Q: Here are the two sequences.

Target, an acyl-CoA thioesterase-like N-terminal HotDog domain-containing protein from Pseudorhodoferax sp. Leaf274: MVAGFAESAATLHLIEAIGGAKFPKCIDFSIDYLRSGRPEDTYASCEIVRLGARVALVQVRCWQGKGPDQPITVARGNFLLTEANP

Starting minibinder, 74 residues: QLFRIKSPLPDAPDILRLFEVSSDLRVEIFKDGDRYIVRVVERGEDADTVLLEMSVRKKNAEVVARGAVRLLRQ

A model of the two together, with the target as the first chain:
Amino acid sequence: MVAGFAESAATLHLIEAIGGAKFPKCIDFSIDYLRSGRPEDTYASCEIVRLGARVALVQVRCWQGKGPDQPITVARGNFLLTEANP
Amino acid sequence: QLFRIKSPLPDAPDILRLFEVSSDLRVEIFKDGDRYIVRVVERGEDADTVLLEMSVRKKNAEVVARGAVRLLRQ
């Protein structure tokens, strides 16, 4: 699912950027579906727009065979940066 | 970095680390040339499929893989 894919990509991108001390939890996520997806591989790239102590804002662009300049989905979301607890 | 959704699992590379999530899901770390890859794989009866994979820096591979395990378990 493209929506779940974009949110997961943003979450994992944040984890790589912030390390293991905190775990991002999605506060909100807004998705614009620009064109219909095809049954083929979907790619995403993420940009951290703002990285605060408690909240991060991430943008996601999803595309398929036509490349990142012709995305099928763009999205953004805010993530609460919580302590990574057992 | 590139993520992809649901494709057939290619011929198995040498897996560096494996994290079982459930009977149907695992997270793998493997090396592709000079790149480290974190991959979420769903087991099927006839074939496994890749749900998501991500290029990561070597130093980040384990933390991203463990994050993926936590994400999948919630």

Where do they meet?

A: The target offers a helical face running from Phe5 to Glu16, beside a strand from Thr42 to Cys46. The binder's first strand pairs with that strand through backbone hydrogen bonds, while its fifth strand and its helix lie against the helical face. All structures and binding effects here are computed predictions, not measurements.

Q: Ala68, in the binder's helix, grazes target Leu12. What does Ala68Arg do to binding?

A: It greatly weakens predicted binding, and no reliable placement of the binder emerges. A long, charged side chain probably fits poorly beside that leucine.

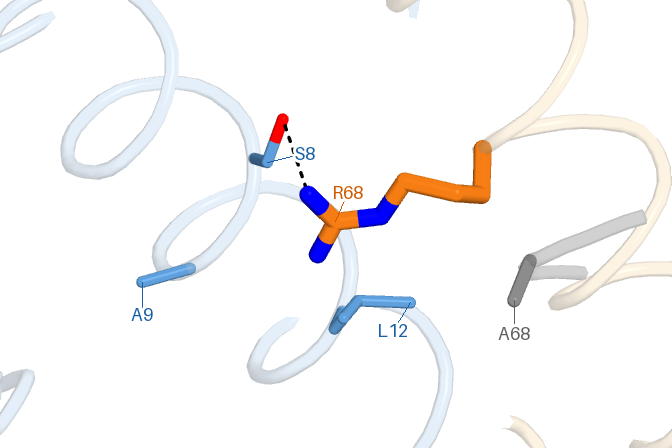
Ala68Arg near target Ser8, Ala9 and Leu12, with the old side chain gray, the new one orange and target residues blue. Only one of the repeated predictions is pictured each time, with dashes for its possible hydrogen bonds; the text follows the consensus of the predictions, so the two can differ.

Q: Give a verdict on Ala68Gln at the same spot: tighter, looser or the same?

A: Much looser, in the model. Gln68 rests on target Leu12, but binder Leu52 loses that contact. Both replacements are larger and more polar than alanine, suggesting a cramped, hydrophobic spot.

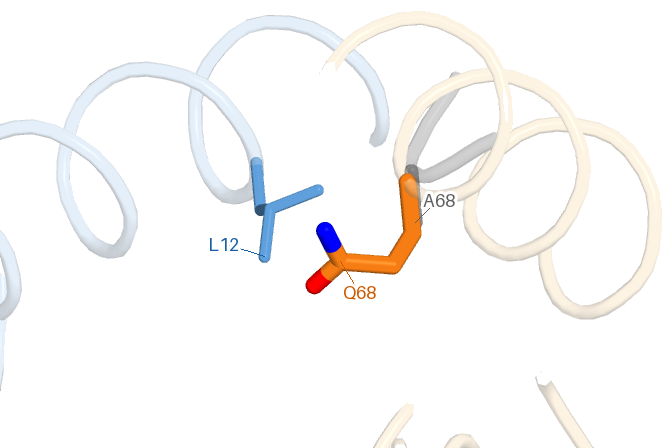
Ala68Gln beside target Leu12.

Q: Leu25, in the binder's third strand, has no lasting target contact. I need a design at least as good as the parent, the best so far. Does Leu25His clear that bar?

A: Yes, it is predicted to surpass it, and becomes the parent. His25 has no lasting contact either, but binder Val63 reaches target Ile15, and binder Val64 and Leu71 reach target Leu12. The helix may settle better indirectly.

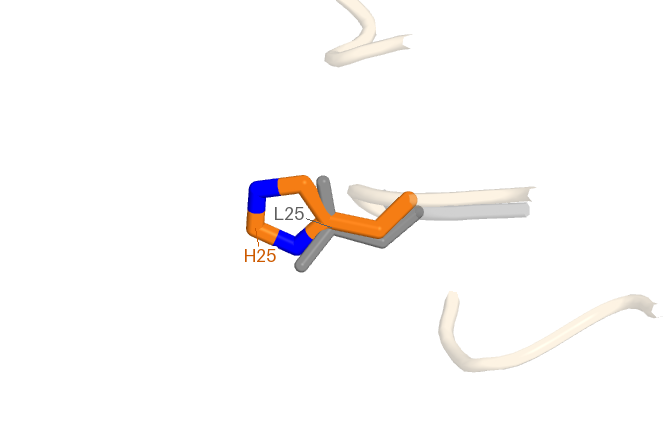
Leu25His, with no target residue close enough to draw.

Q: Binder Ile5 touches target Phe5 and pairs with Thr42's backbone, Lys6 brushes target Asp41, and Ile15 has no steady partner. Do Ile5Gln, Lys6Arg and Ile15Leu together sacrifice binding strength?

A: No, predicted strength improves, and all three carry forward. Gln5 keeps the old contacts, Arg6 lies against Asp41, and Leu15 stays uninvolved. Binder Arg4 gains a salt bridge to Asp41 and a hydrogen bond to target Tyr43. Better pairing with that acidic spot may help, though no single change can take credit.

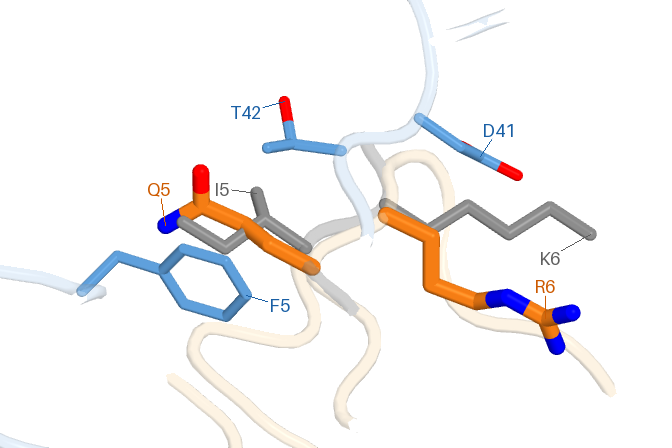
Ile5Gln and Lys6Arg near target Phe5, Asp41 and Thr42.

Q: Binder Gln1 rests on target His13. In the model, does Gln1Ser tighten or loosen the complex?

A: Neither, so the parent stays. Ser1 hydrogen-bonds to target Glu16 instead, apparently an even trade for this terminal residue.

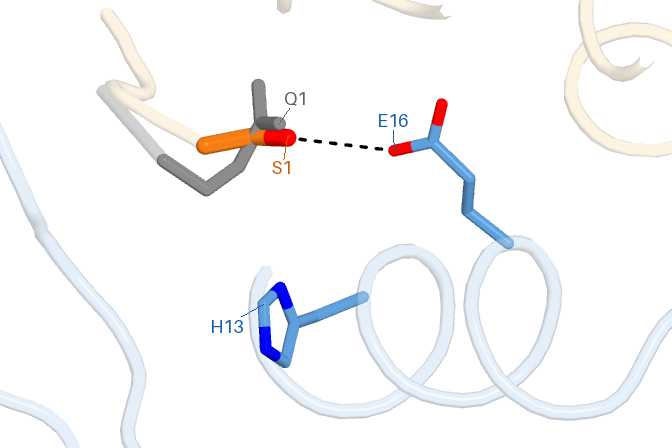
Gln1Ser near target His13 and Glu16.

Q: Binder Phe3 sits among target Ala9, His13, Ala44 and Cys46, pairing with Ala44's backbone. Binder Leu52 covers target Phe5, Ser8, Ala9 and Leu12; Arg57's backbone bonds to target Glu16; and Leu71 touches target Ser8, Thr11, Leu12 and Phe23. What do Phe3Trp, Leu52Met, Arg57Glu and Leu71Ile do?

A: They weaken predicted binding. Trp3 touches only Phe5 and loses the backbone pairing. Met52 loses Leu12, Ile71 loses Ser8 and Phe23, and Glu57 keeps its backbone bond. Tryptophan may be too large for that niche, but the changes are not separated.

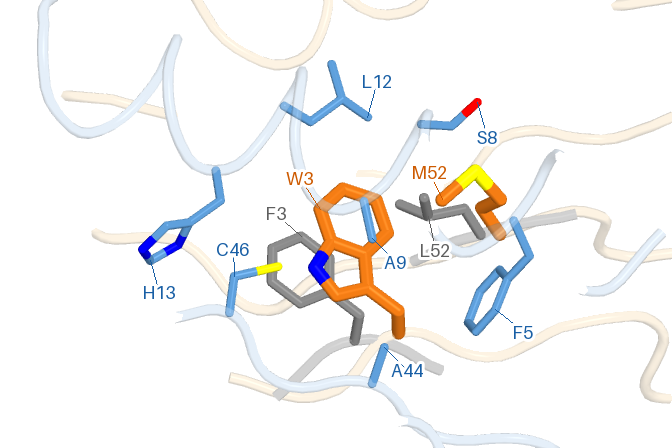
Phe3Trp and Leu52Met near target Phe5, Ala9, Leu12, His13 and Ala44.

Q: Binder Leu2 touches target Tyr43 and Trp63, Arg4 holds target Asp41 and Tyr43, Val63 meets target Ile15, and Leu72 meets target Met1. What is the verdict on Leu2Phe, Arg4Gln, Val63Ile and Leu72Gly?

A: Looser, by prediction. Phe2 takes over Phe3's niche and pairs with target Ala44, while Gln4 pairs with target Thr42, suggesting the strand slips by one residue. The salt bridge disappears, Ile63 moves to target Gly19 and Gly20, and Gly72 lets go of Met1.

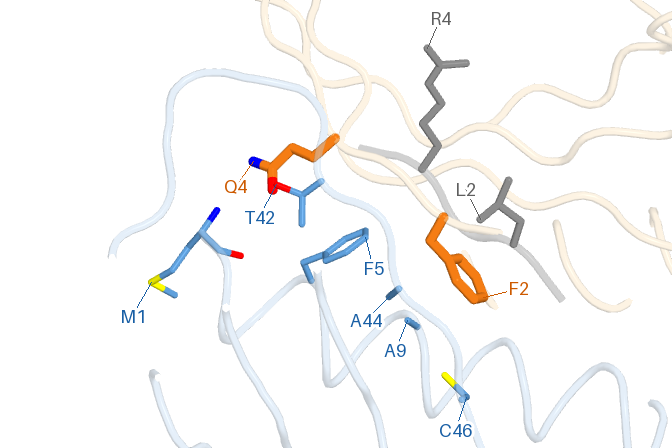
Leu2Phe and Arg4Gln near target Phe5, Ala9, Thr42 and Ala44, with the old binder laid onto the new pose.

Q: Binder Leu52 lies across the target helix from Phe5 to Leu12. Does Leu52Phe alone at least match the parent?

A: No, it falls short in the model. Phe52 touches the same residues, while binder Arg4 loses its hydrogen bond to target Tyr43. The contacts explain little; the rigid ring may simply fit less well.

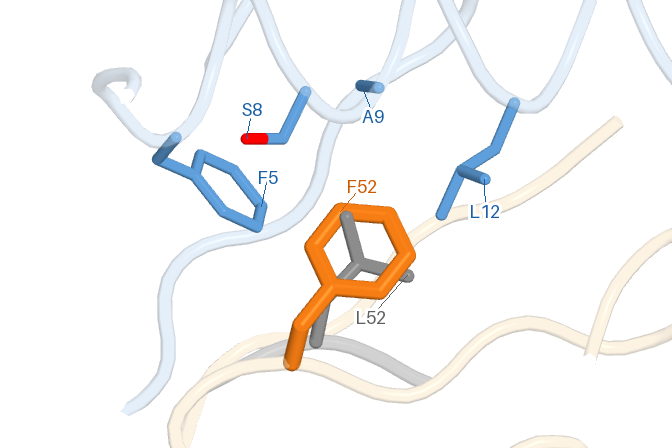
Leu52Phe against target Phe5, Ser8, Ala9 and Leu12.

Q: Asp11 is in a binder loop with no stable target contact. Does Asp11Pro cost any strength?

A: No, predicted strength is preserved, and the parent stays. Pro11 is likewise off the interface, and the loop seems to tolerate it.

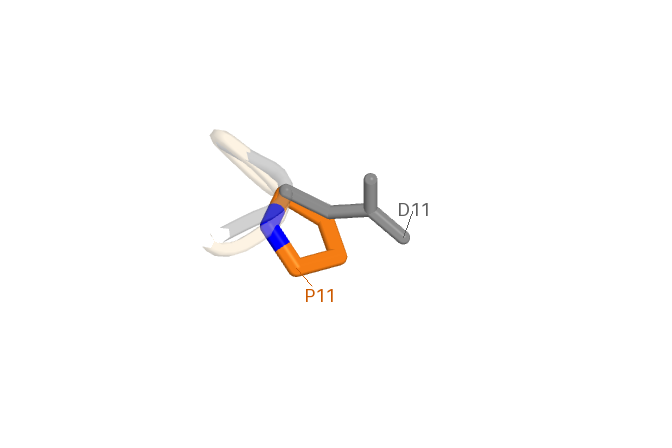
Asp11Pro, with no target residue within drawing range.

Q: Binder Phe3 fills its niche by target Ala44, His25 skims target Met1, Val64 touches target Leu12 and Glu16, and Leu72 rests on Met1. Do Phe3Gln, His25Trp, Val64Leu and Leu72Tyr tighten or loosen the modelled complex?

A: They loosen it sharply. Gln3 keeps the backbone pairing and hydrogen-bonds to target Ala9's backbone, but loses His13 and Cys46. Trp25 has no steady partner, Leu64 adds target Ile15, Tyr72 bonds to target Ser8, and binder Arg4's salt bridge goes. The new hydrogen bonds probably cannot replace the lost hydrophobic packing.

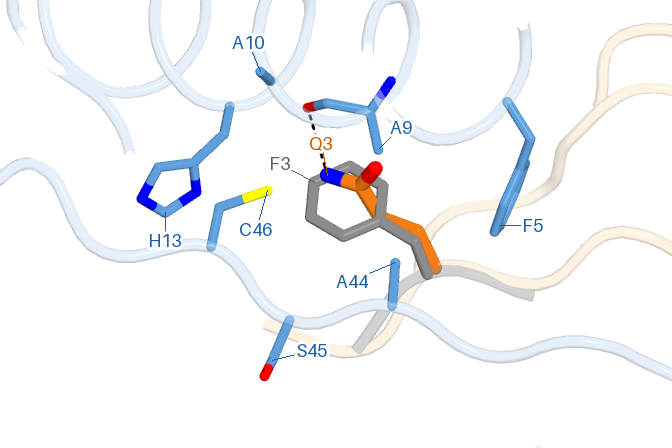
Phe3Gln near target Ala9, His13, Ala44 and Cys46.

Q: Binder Leu2 leans on target Tyr43 and Trp63. What does Leu2Ile do?

A: Nothing notable; predicted binding holds steady and the parent stays. Ile2 meets the same rings, so either aliphatic shape seems to serve. Target Glu16 loses binder Val56, Arg57 and Asn60 but gains Gln1.

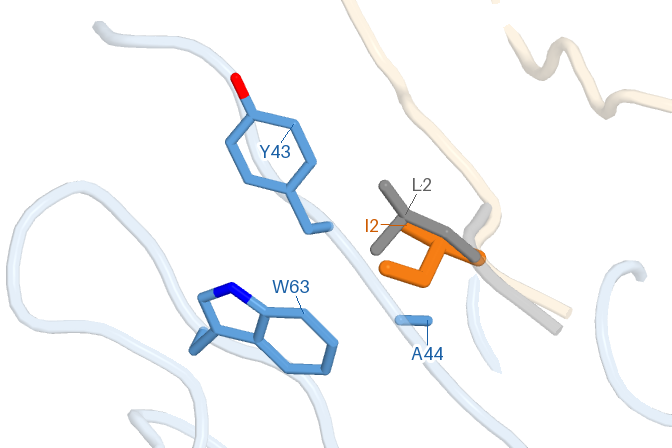
Leu2Ile near target Tyr43, Ala44 and Trp63.

Q: Binder Arg4 grips target Asp41 and Tyr43, Leu52 covers the target helix, and Val56 touches target Glu16. Tighter, looser or the same with Arg4Met, Leu52Phe and Val56Arg?

A: Far looser, as modelled. Met4 only brushes Asp41, and Phe52 loses target Ser8. Arg56 forms a salt bridge with Glu16, yet does not rescue the design. Leu52Phe already hurts alone, and losing Arg4's charge plausibly adds to that.

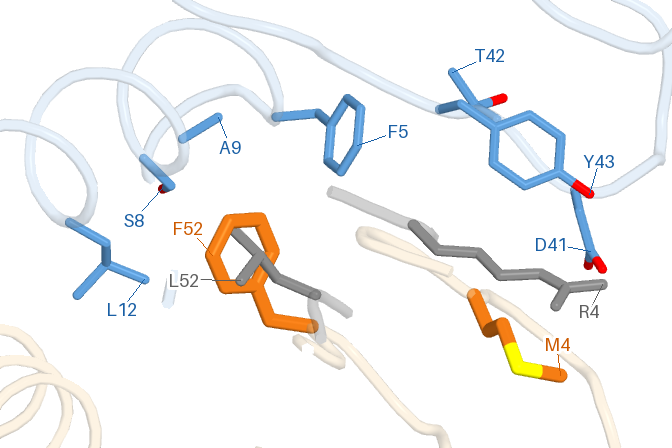
Leu52Phe and Arg4Met near target Phe5, Leu12, Asp41 and Tyr43.

Q: Glu45, in a binder loop, has no consistent target contact. Is Glu45Arg at least as good as the parent?

A: Yes, it roughly matches it in the prediction, and is not carried forward. Arg45 also finds no partner, which probably explains why reversing the charge matters little.

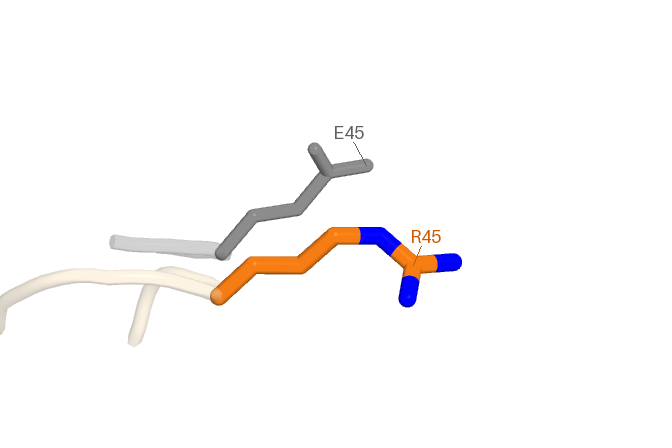
Glu45Arg, with no target residue near enough to show.

Q: Binder Ser7 grazes target Asp41, Arg70 lies on target Phe23 near the like-charged Lys25, and Leu72 touches target Met1. Do Ser7Trp, Arg70Met and Leu72Val sacrifice strength?

A: Yes, a great deal of predicted strength. The model cannot settle on a binding arrangement, so no contacts explain the loss. Removing a possible charge repulsion is not enough in this combination.

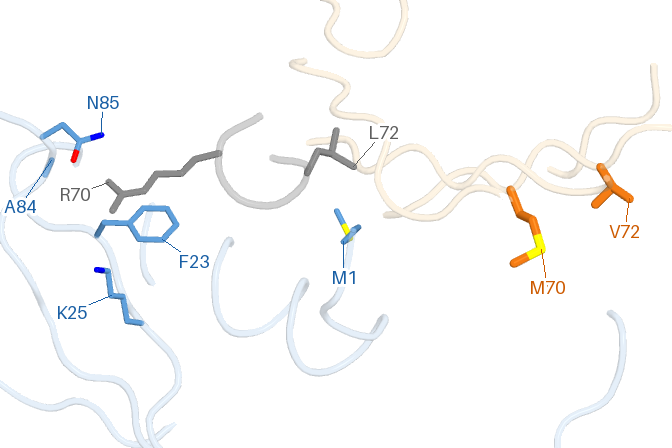
Arg70Met and Leu72Val near target Met1, Phe23 and Lys25, with the variant laid onto the earlier design's pose.

Q: Binder Ser7 and Val40 lightly touch target Asp41 and Met1 respectively, while Arg57's backbone and Asn60 hydrogen-bond to target Glu16. Do Ser7Pro, Val40Ile, Arg57Ala and Asn60Leu tighten or loosen the modelled complex?

A: They loosen it greatly, again leaving no trustworthy pose. Proline could distort the loop, and leucine's side chain cannot hydrogen-bond to Glu16, but the cause remains unresolved.

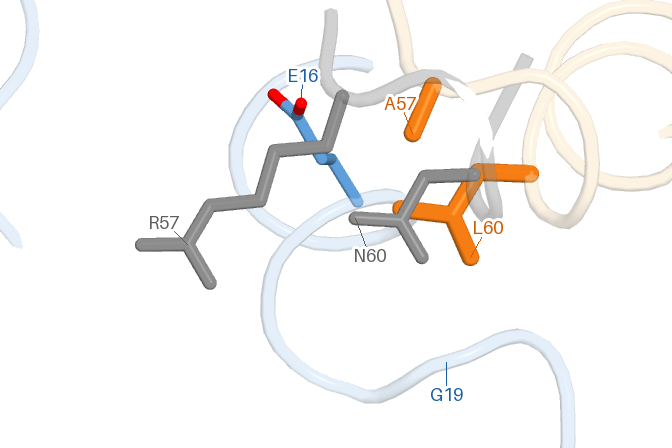
Asn60Leu and Arg57Ala near target Glu16 and Gly19.

Q: Binder Leu2 touches target Tyr43 and Trp63, Asp14 has no lasting partner, and Arg57 and Asn60 bond to target Glu16. What do Leu2Ile, Asp14Asn, Arg57Ala and Asn60Lys do?

A: They strengthen predicted binding, giving a new parent. Ile2 keeps both rings, and neither Asn14 nor Ala57 has a steady contact. Lys60 hydrogen-bonds to Glu16's backbone, and binder Gln1 also bonds to Glu16. Since Leu2Ile is neutral alone, the gain probably involves the others, perhaps the lysine near this acidic residue.

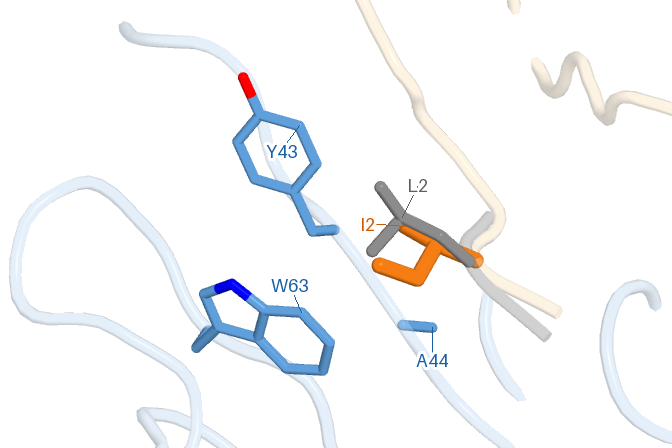
Leu2Ile beside target Tyr43, Ala44 and Trp63.

Q: Binder Phe3 sits between the target's helix and strand, Arg6 touches target Asp41, and Leu52 and Leu71 cover target Ser8 and Leu12. What is the verdict on Phe3Tyr, Arg6Lys, Leu52Phe and Leu71Ile?

A: Much looser in the prediction. Tyr3 makes only glancing contacts and loses its pairing with target Ala44, while Lys6 merely brushes Asp41. Phe52 and Ile71 both lose Ser8. The niche may lack room for a hydroxyl, though Leu52Phe likely contributes too.

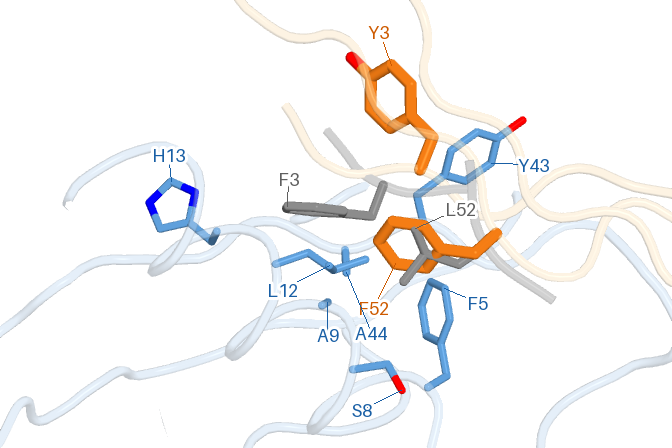
Phe3Tyr and Leu52Phe near target Phe5, Leu12, His13 and Ala44.

Q: Which design is best overall?

A: The one carrying Leu2Ile, Ile5Gln, Lys6Arg, Asp14Asn, Ile15Leu, Leu25His, Arg57Ala and Asn60Lys. It is predicted to bind far better than the start, with a confidently modelled interface.

Final sequence: QIFRQRSPLPDAPNLLRLFEVSSDHRVEIFKDGDRYIVRVVERGEDADTVLLEMSVAKKKAEVVARGAVRLLRQ

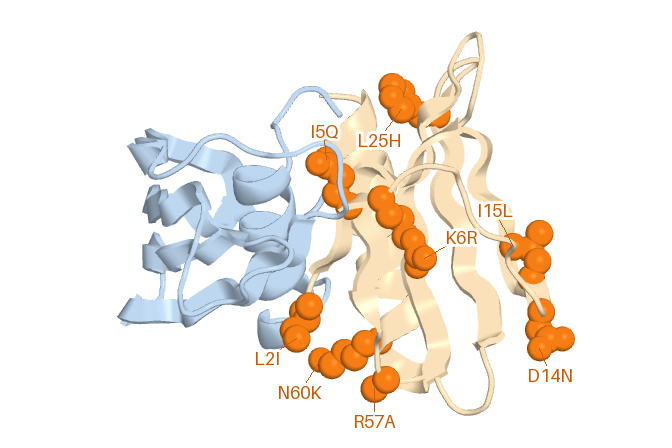
The final complex, with the target pale blue, the binder pale orange and side chains that differ from the start as orange spheres.

Q: What does this target want from a binder?

A: The predictions favor a strand paired with target Thr42 and Ala44, with binder Phe3 wedged against the target helix. They favor leucine or isoleucine at binder position 2 against target Tyr43 and Trp63, and arginines at 4 and 6 near target Asp41. Binder Leu52, Leu71 and a small Ala68 cover the patch around target Leu12, while polar Gln1 and Lys60 meet target Glu16.

They disfavor large polar residues at binder position 68 and phenylalanine at 52. Replacing binder Phe3, Arg4, Ser7, Leu71 or Leu72 also accompanies predicted losses, but always alongside other changes, so those warnings are less certain.